# Minibinder edits against a Gammaproteobacteria response regulator

The target was a response regulator from Gammaproteobacteria, possibly a single domain of it.

Target sequence: MKNILIIEDDSFKADSLEQFLIQYNSKADIKIAGSLAEAINSVNREVFDLILVDMAIPSHPSVAGGGAPTSLLTGGIDVLLELNYLNRKDPCIVVTQYPDIDISGKFYDLKQAKFEFKDQLGCDVIDCIEYKEGESSWQHSLKNILDEL

Starting binder: GEEEVYEIIDEILEIEEELFQLIAILKNAKDKESRREASEEVQKLMEELQKEIEKLADEFDGFDVDEDLKLFFERLYRTAEYLIELIEKKMDR

Here is the predicted structure of the unmutated complex.
Amino acid sequence: MKNILIIEDDSFKADSLEQFLIQYNSKADIKIAGSLAEAINSVNREVFDLILVDMAIPSHPSVAGGGAPTSLLTGGIDVLLELNYLNRKDPCIVVTQYPDIDISGKFYDLKQAKFEFKDQLGCDVIDCIEYKEGESSWQHSLKNILDEL
Amino acid sequence: GEEEVYEIIDEILEIEEELFQLIAILKNAKDKESRREASEEVQKLMEELQKEIEKLADEFDGFDVDEDLKLFFERLYRTAEYLIELIEKKMDR
């Protein structure tokens, strides 16, 4: 597990995920995409051994002289759809700070959500985990998933 | 310019969000009225998407656009088309 993409606009959460992954594999090559536009460009340029996907991300980076980017509550789904379009098999784990996920206008708990991504949208997600700042539960969950890859 | 391009992105993303809602409606709809309402909304969204495509084509003809930005736009357009296909398949059931 060497080439990793983290899709996350919250720099503190992104740093926490990165530090965990470096501890898990000190030779990991980690890229961070803070917006939908950056994530789409990344997955079109290379294949990843793991993709960590947050649902809520901005549409694009801030542009000088432009307004604030649109906040996309389900922007992570657009990345999953692009991977589906590209017929990609990169392992994707959704990492969210909420106990449920909005898929097509309805909320599903994390256990159900991974099946709904496939059933409704044709997208493959190997697991969904809840991130809580200052707790180790997401680290144990992520480690257990990574140990089985 | 570039600001107008990002405005077009935002409109396409709004269309995508509405298409997501229609997928959920059609997954659960069994009655003729709900399916008719979904069909009318799909037609409206297809017309809106076509307008945004025409605006985008005008912007690309009018100035040099970064290739990464072009890729991003092509992806958004492809996603909207895919969602429309999913909705049309569910309407045919």
């Amino acid at each position: 597990m060497k080439n990793i993409l983290i899709i996350e606009d919250d720099s503190f959460k992104a740093d926490s995920l990165e530090q965990f992954l470096i501890q898990y594999n000190s030779k990991a090559d980690i890229k961070i995409a803070g917006s939908l536009a950056e994530a789409i460009n990344s997955v079109n340029r290379e294949v990843f051994d793991l993709i960590l996907v947050d649902m809520a991300i901005p549409s694009h980076p801030s542009v000088a002289g432009g307004g604030a980017p649109t906040s996309l509550l389900t922007g992570g789904i657009d990345v999953l759809l692009e991977l589906n379009y590209l017929n990609r098999k990169d392992p994707c784990i959704v990492v969210t700070q909420y106990p449920d996920i909005d898929i097509s206008g309805k909320f599903y708990d994390l256990k159900q959500a991974k099946f709904e991504f496939k059933d409704q949208l044709g997208c493959d997600v190997i697991d969904c985990i809840e991130y809580k700042e200052g707790e180790s539960s997401w680290q144990h969950s992520l480690k257990n998933i990574l140990d089985e890859l | 310019g570039e600001e107008e391009v990002y405005e077009i992105i935002d409109e396409i993303l709004e269309i995508e969000e509405e298409l997501f809602q229609l997928i959920a409606i059609l997954k659960n709809a069994k009655d003729k009225e709900s399916r008719r309402e979904a069909s009318e909304e799909v037609q409206k969204l297809m017309e809106e998407l076509q307008k945004e495509i025409e605006k985008l084509a005008d912007e690309f003809d009018g100035f040099d656009v970064d290739e990464d930005l072009k890729l991003f736009f092509e992806r958004l357009y492809r996603t909207a088309e895919y969602l429309i296909e999913l909705i049309e398949k569910k309407m045919d059931r």

All structures and outcomes here were computed, and none was measured by experiment.

## 1. E3Q+F20L

With E3Q+F20L, the binder was predicted to form its complex more readily than the starting design, and both edits were kept. In the binder's first helix, Phe20 had rested against target Ile77, Leu81, Ser104 and Leu121. The smaller but still hydrophobic Leu20 retained Ser104 and Leu121. Gln3, like the glutamate before it, only grazed a glycine-rich target loop. The contacts did not explain the gain or show which edit produced it.

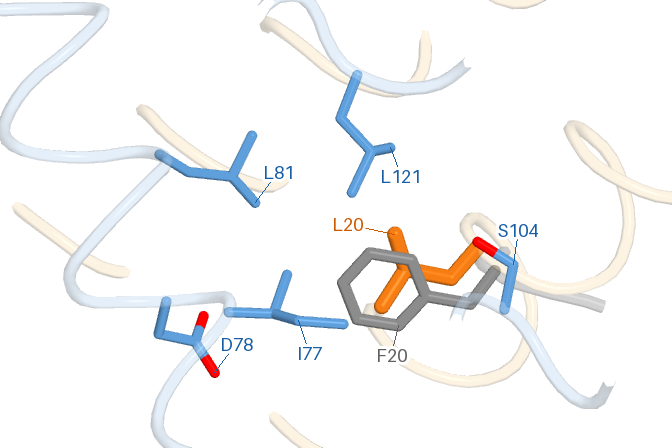
F20L beside target Ile77, Leu81, Ser104 and Leu121, with the old side chain gray, the new one orange and target residues blue. The close-ups each come from a single predicted structure, whose polar contacts are dashed; a bond that most other predictions lack is treated as absent in the text.

## 2. Q3V+Y82H

Q3V+Y82H seemed to hurt predicted binding and was dropped. On the binder's third helix, Tyr82 had lain against target Leu81 and hydrogen-bonded to Asn84 and the Leu121 backbone. The shorter His82 only brushed Asn84, while binder Val3 settled against target Gly66. Losing the tyrosine's reach was a plausible cause, although the edits were not tested separately.

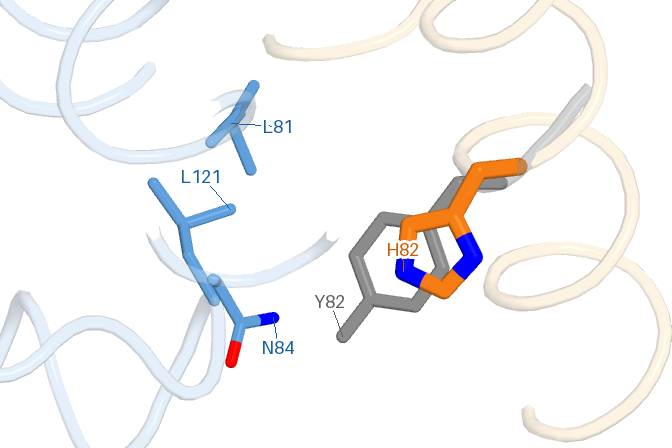
Y82H with target Leu81, Asn84 and Leu121.

## 3. Y6N

Once Y6N was introduced, the binder was modelled as weaker, so Tyr6 stayed. This first-helix ring had covered His60 and Val63 in a target loop, whereas asparagine reached only His60. A small polar amide was probably a poor partner for the nonpolar valine.

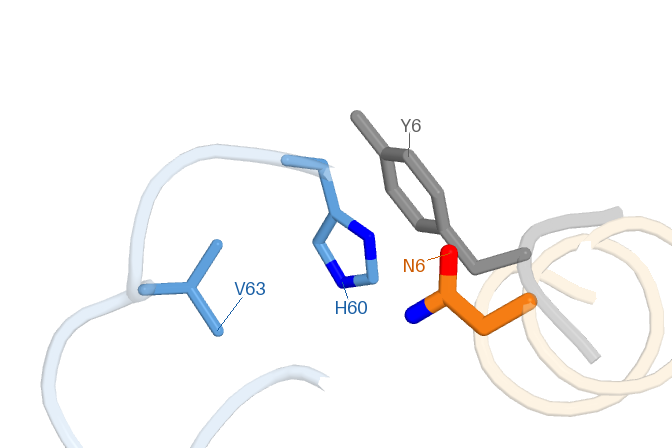
Y6N with target His60 and Val63.

## 4. E2D+K90R

In a word, the prediction for E2D+K90R was neutral, and neither edit was retained. Near the end of the binder's third helix, Arg90 turned a glancing contact into hydrogen bonds with the backbone of target Asp119 and Gln120, and leaned on Gln120. Binder Asp2 lost the glutamate's faint touch on target Val63. The new bonds may have been too exposed to water to add much.

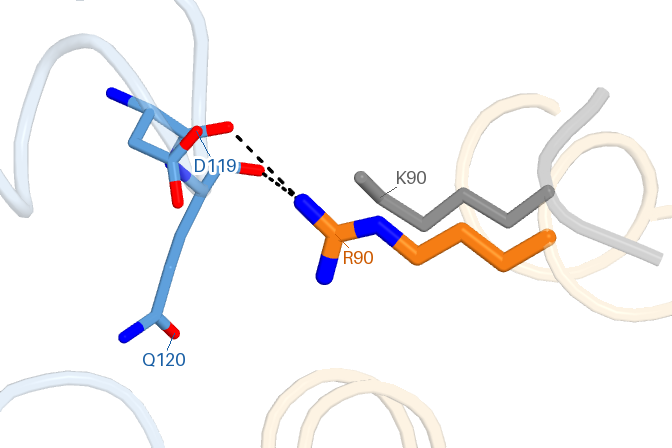
K90R with target Asp119 and Gln120.

## 5. E17R

The complex bearing E17R was predicted to be far tighter than with the best design so far, and the edit was carried forward. Glu17, in the binder's first helix, had made no stable contact. Arg17 formed a salt bridge with target Asp78 and hydrogen-bonded to both the side chain and backbone of Thr74. Reversing the charge probably suited this acidic site, and arginine's long side chain could donate hydrogen bonds to the adjoining loop. Elsewhere, binder Asp68 gained a backbone hydrogen bond to target Asn41.

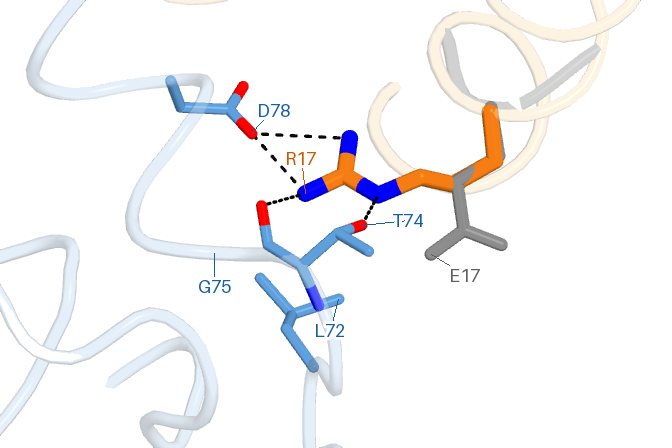
E17R with target Leu72, Thr74, Gly75 and Asp78.

## 6. L20K+R75F

L20K+R75F was computed to be a large setback and was discarded. Binder Lys20 formed a salt bridge with target Asp78 and left Leu121, while binder Arg17 lost its bonds to Asp78 and Thr74. The lysine may have competed for the same carboxylate. On the third helix, Phe75 gained contact with target Leu36 but gave up the arginine's salt bridge to Glu82, so either edit could have contributed.

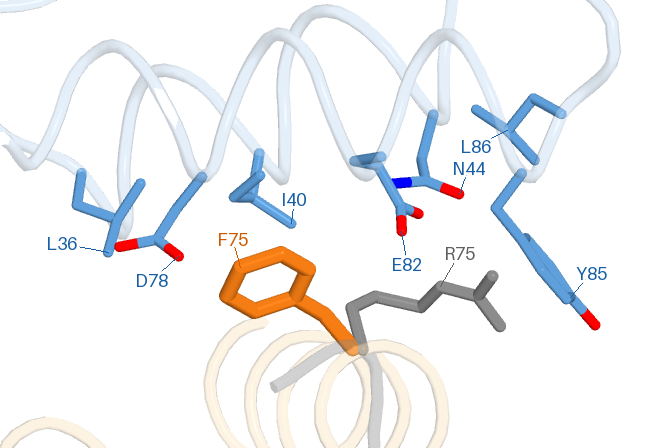
R75F with target Leu36, Ile40, Asn44, Asp78, Glu82 and Tyr85.

## 7. L86Y

With L86Y, the complex was expected to form far less readily, and leucine was retained. Leu86, on the binder's third helix, had lightly touched target Gln120 and Leu121. Tyrosine pressed against Gln120 and hydrogen-bonded to its backbone, but no longer met Leu121. The backbone bond from binder Asp68 to target Asn41 also vanished. The bulkier ring may have disturbed the seating of the helix, though the contacts did not explain so large a loss.

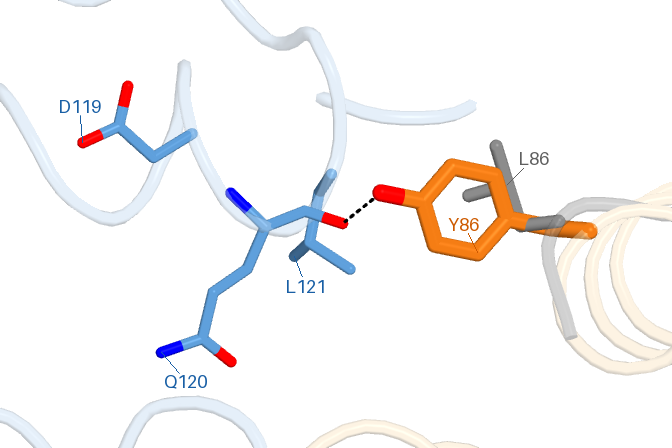
L86Y with target Asp119, Gln120 and Leu121.

## 8. Y6A

Y6A appeared to hurt modelled binding badly and was rejected. Alanine lost target Val63 and scarcely reached His60. Together with the asparagine result, this suggested that the loop needed a broad side chain able to cover both residues.

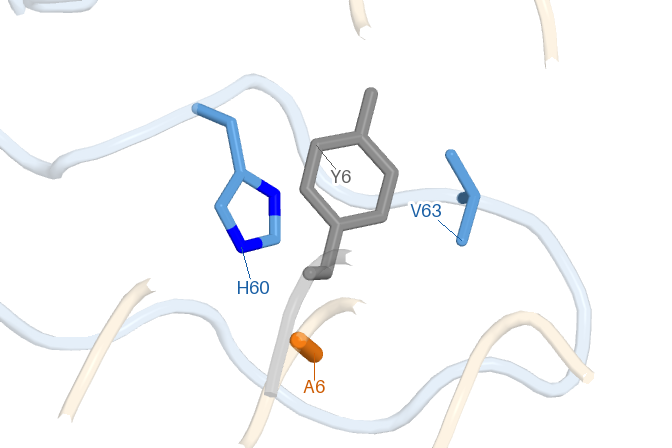
Y6A with target His60 and Val63.

## 9. F72M+L83V

After F72M+L83V, the binder was predicted to be weaker, and both third-helix edits were dropped. Phe72 had sat on a hydrophobic patch formed by target Leu36, Ala37 and Ile40. Methionine exchanged Ile40 for Ser59, while the shorter binder Val83 kept only a trace of the leucine's contact with target Leu81. Binder Leu20 also lost target Ile77 and Leu121. Poorer nonpolar packing was the likely cause, with neither edit isolated.

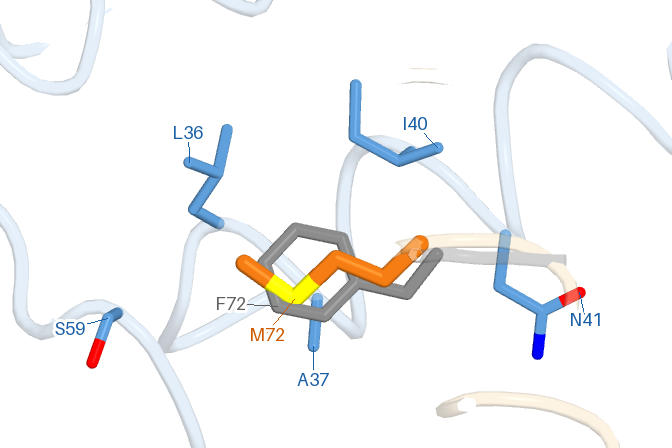
F72M with target Leu36, Ala37, Ile40 and Ser59.

## 10. R17S+A24L+K90T

The computed verdict on R17S+A24L+K90T was far worse, and none of the edits was kept. Binder Ser17 lost the arginine's bonds to target Thr74 and Asp78, and Thr90 made no lasting contact. In the first helix, Leu24 met target Lys106 and Gln120 where alanine had met Ser104. The binder shifted on the target, and its Lys27 lost the salt bridge to Glu116. Removing Arg17 probably mattered, but added bulk at position 24 may have too.

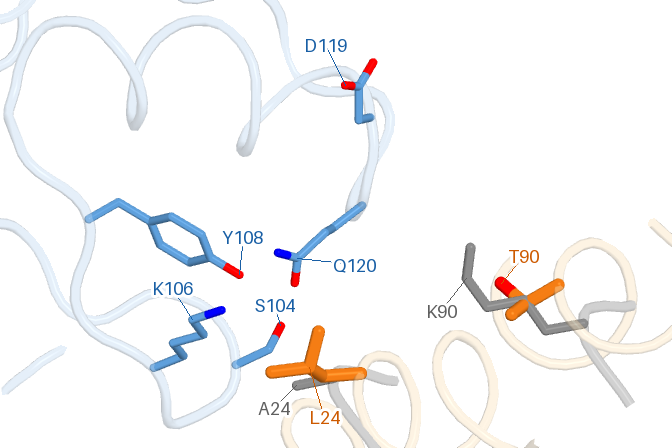
A24L+K90T with target Ser104, Lys106, Asp119 and Gln120.

## 11. I23S+R75Q

The complex with I23S+R75Q was modelled as looser than with the best design so far, so the pair was set aside. In the binder's first helix, Ser23 lost the isoleucine's light contacts with target Gln120 and Leu121. Binder Gln75 stayed against target Ile40 and Glu82 but lost Asn44, Tyr85 and the salt bridge. Binder Arg78 paired with Glu82 instead, so the lost charge alone was an uncertain explanation.

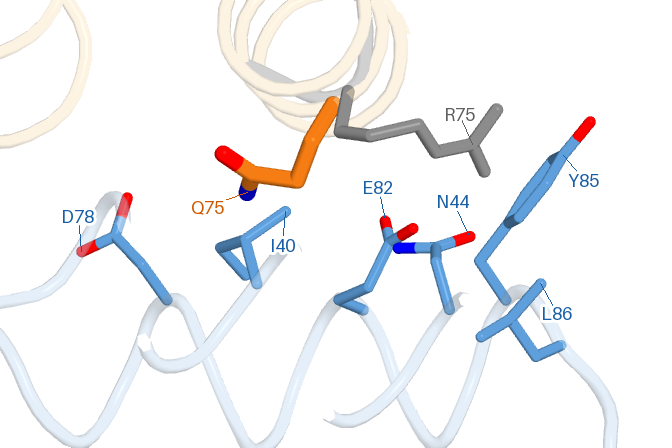
R75Q with target Ile40, Asn44, Glu82 and Tyr85.

## 12. I23T+R75L

I23T+R75L was predicted to be a major step back and was not adopted. Binder Thr23 gained a hydrogen bond to target Ser104, while Leu75 placed a nonpolar group against target Ile40 and the charged Glu82. Binder Arg17 lost its bond to the target's Thr74 backbone, and binder Phe72 lost Ile40. These indirect losses may have outweighed the new bond.

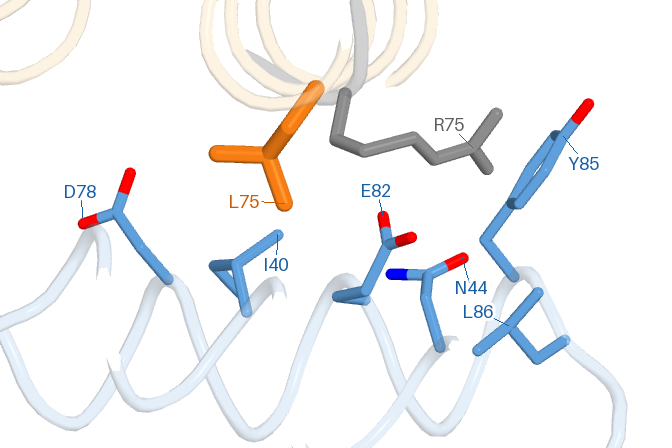
R75L with target Ile40, Asn44, Glu82 and Tyr85.

## 13. L71Q

With L71Q, the complex was expected to form less readily, so Leu71 stayed. This third-helix leucine had rested on target Asn41 and Asn44, whereas glutamine found no steady partner. Although both target residues were polar, a close-fitting leucine apparently served them better than a flexible amide.

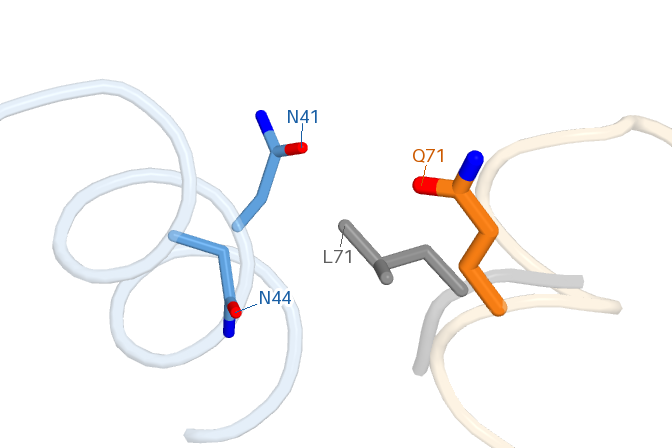
L71Q with target Asn41 and Asn44.

## 14. K27R

K27R looked neutral for predicted binding and was not taken up from this design. At the end of the binder's first helix, arginine preserved the lysine's salt bridges to target Glu116 and Asp119 and its contact with Gln120. It added a hydrogen bond to Tyr108 without evident benefit, suggesting that either positive side chain satisfied this acidic patch.

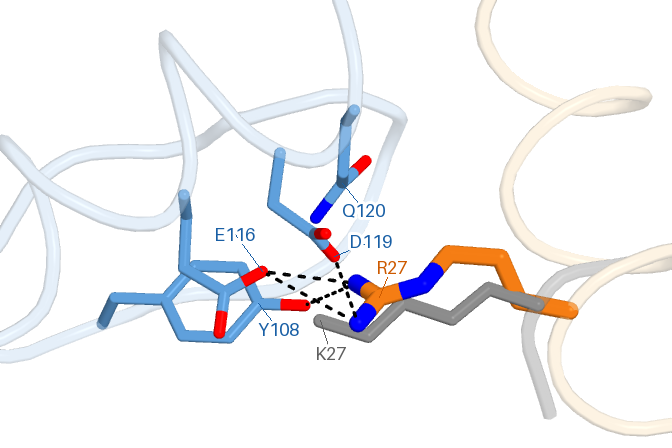
K27R with target Tyr108, Glu116, Asp119 and Gln120.

## 15. R17V+L71K

Once R17V+L71K was introduced, the binder was computed to be far weaker, and the edits were discarded. Binder Val17 merely skimmed target Thr74 and could not pair with Asp78. Binder Lys71 lost the leucine's contacts with target Asn41 and Asn44. Earlier single edits had pointed to both positions, so both losses probably contributed.

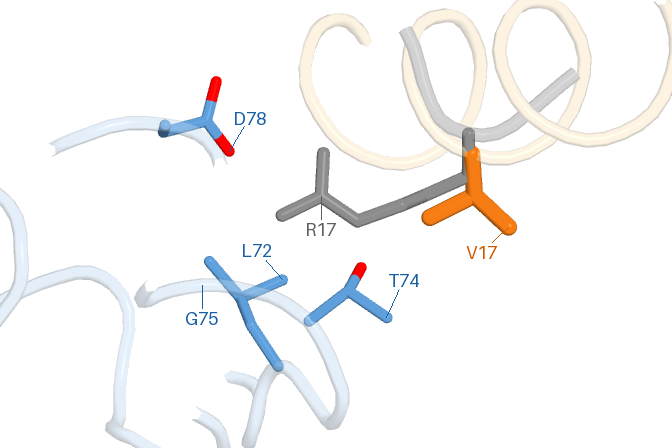
R17V with target Leu72, Thr74, Gly75 and Asp78.

## 16. Q21K+K27R+R75S

In a word, the prediction for Q21K+K27R+R75S was better, and all three edits were carried forward. Binder Ser75 replaced the arginine's broad packing and salt bridge with a hydrogen bond to target Glu82. Lys21, in the first helix, grazed target Ser104 as glutamine had, and also Gly105. Binder Arg27 kept the existing salt bridges. K27R alone had been neutral, which pointed to the other edits or the combination, but the contacts did not explain the gain.

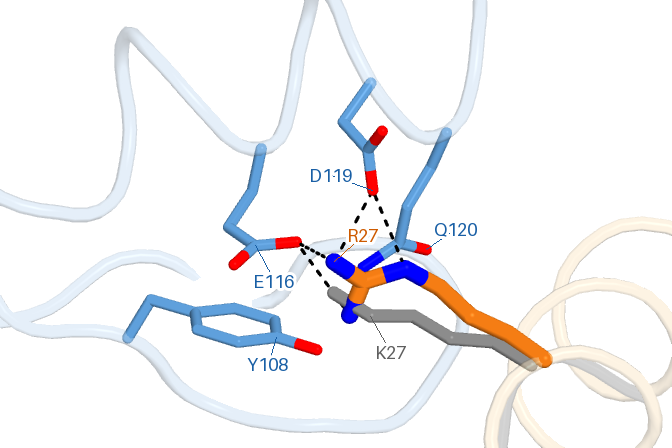
K27R with target Tyr108, Glu116, Asp119 and Gln120.

## 17. E2M

The complex bearing E2M was predicted to be about as tight as with the best design so far, and Glu2 stayed. At the binder's N-terminal tip, glutamate had only brushed target Val63, and methionine made no stable contact. Like the earlier aspartate, it suggested that this position contributed little.

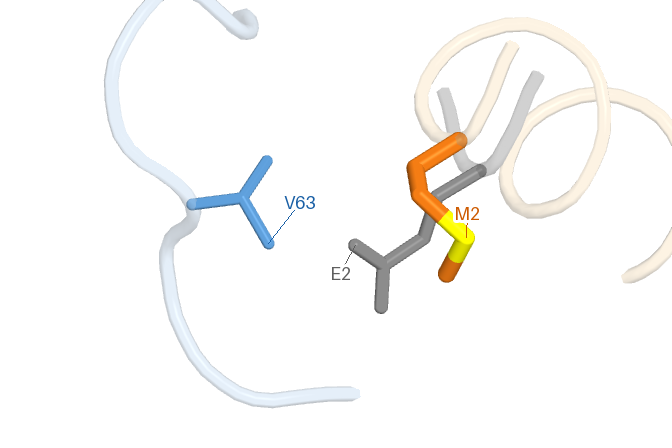
E2M with target Val63.

## 18. L20N

L20N was a predicted setback and was rejected. Binder Leu20 had nestled against target Ile77, Ser104 and Leu121. Asparagine lost Ile77 and kept only faint contact with the others. Its size was close to leucine's, so its polarity was probably the mismatch with this largely hydrophobic patch.

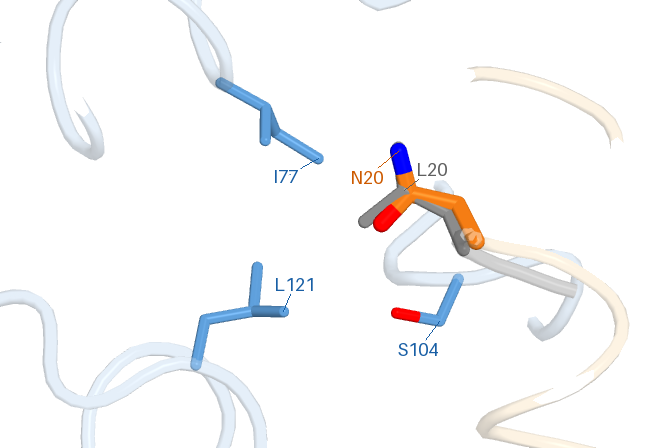
L20N with target Ile77, Ser104 and Leu121.

## Final design and target preferences

Design 16 was the best overall and was predicted to bind far better than the start. It carried E3Q+E17R+F20L+Q21K+K27R+R75S.

Final binder: GEQEVYEIIDEILEIERELLKLIAILRNAKDKESRREASEEVQKLMEELQKEIEKLADEFDGFDVDEDLKLFFESLYRTAEYLIELIEKKMDR

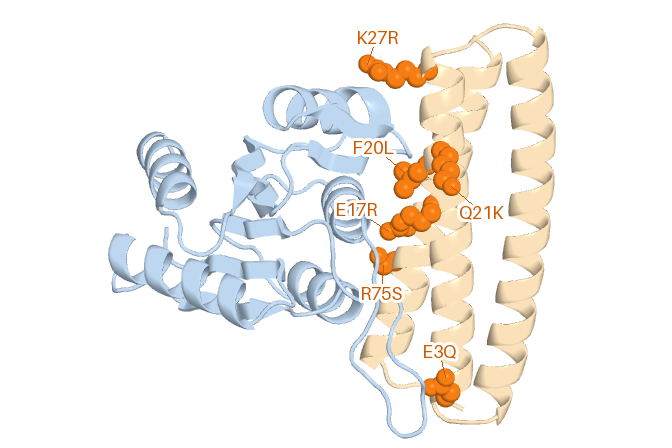
The final complex, with the target pale blue, the binder pale orange and side chains that differ from the start as orange spheres.

On the binder's first helix, the predictions favored arginine at 17 to engage target Asp78 and Thr74, the clearest gain from a single edit. They also favored a broad ring at 6 over target His60 and Val63, and leucine at 20 against Ile77 and Leu121. Lysine and arginine served equally at 27, beside target Glu116 and Asp119.

On the third helix, they favored Leu71 against target Asn41 and Asn44, and leucine over tyrosine at 86. Combined edits gave less direct support for binder Phe72 on target Leu36, Ala37 and Ile40, and for binder Tyr82 and Leu83 near target Leu81. Position 75 accepted a serine bonded to target Glu82, though it was never edited alone.

The changes to avoid, by these predictions, were removing Arg17, shrinking Tyr6 and making Leu20 or Leu71 polar or charged. Extra hydrogen bonds around the target's Gln120 end of the interface brought no predicted gain.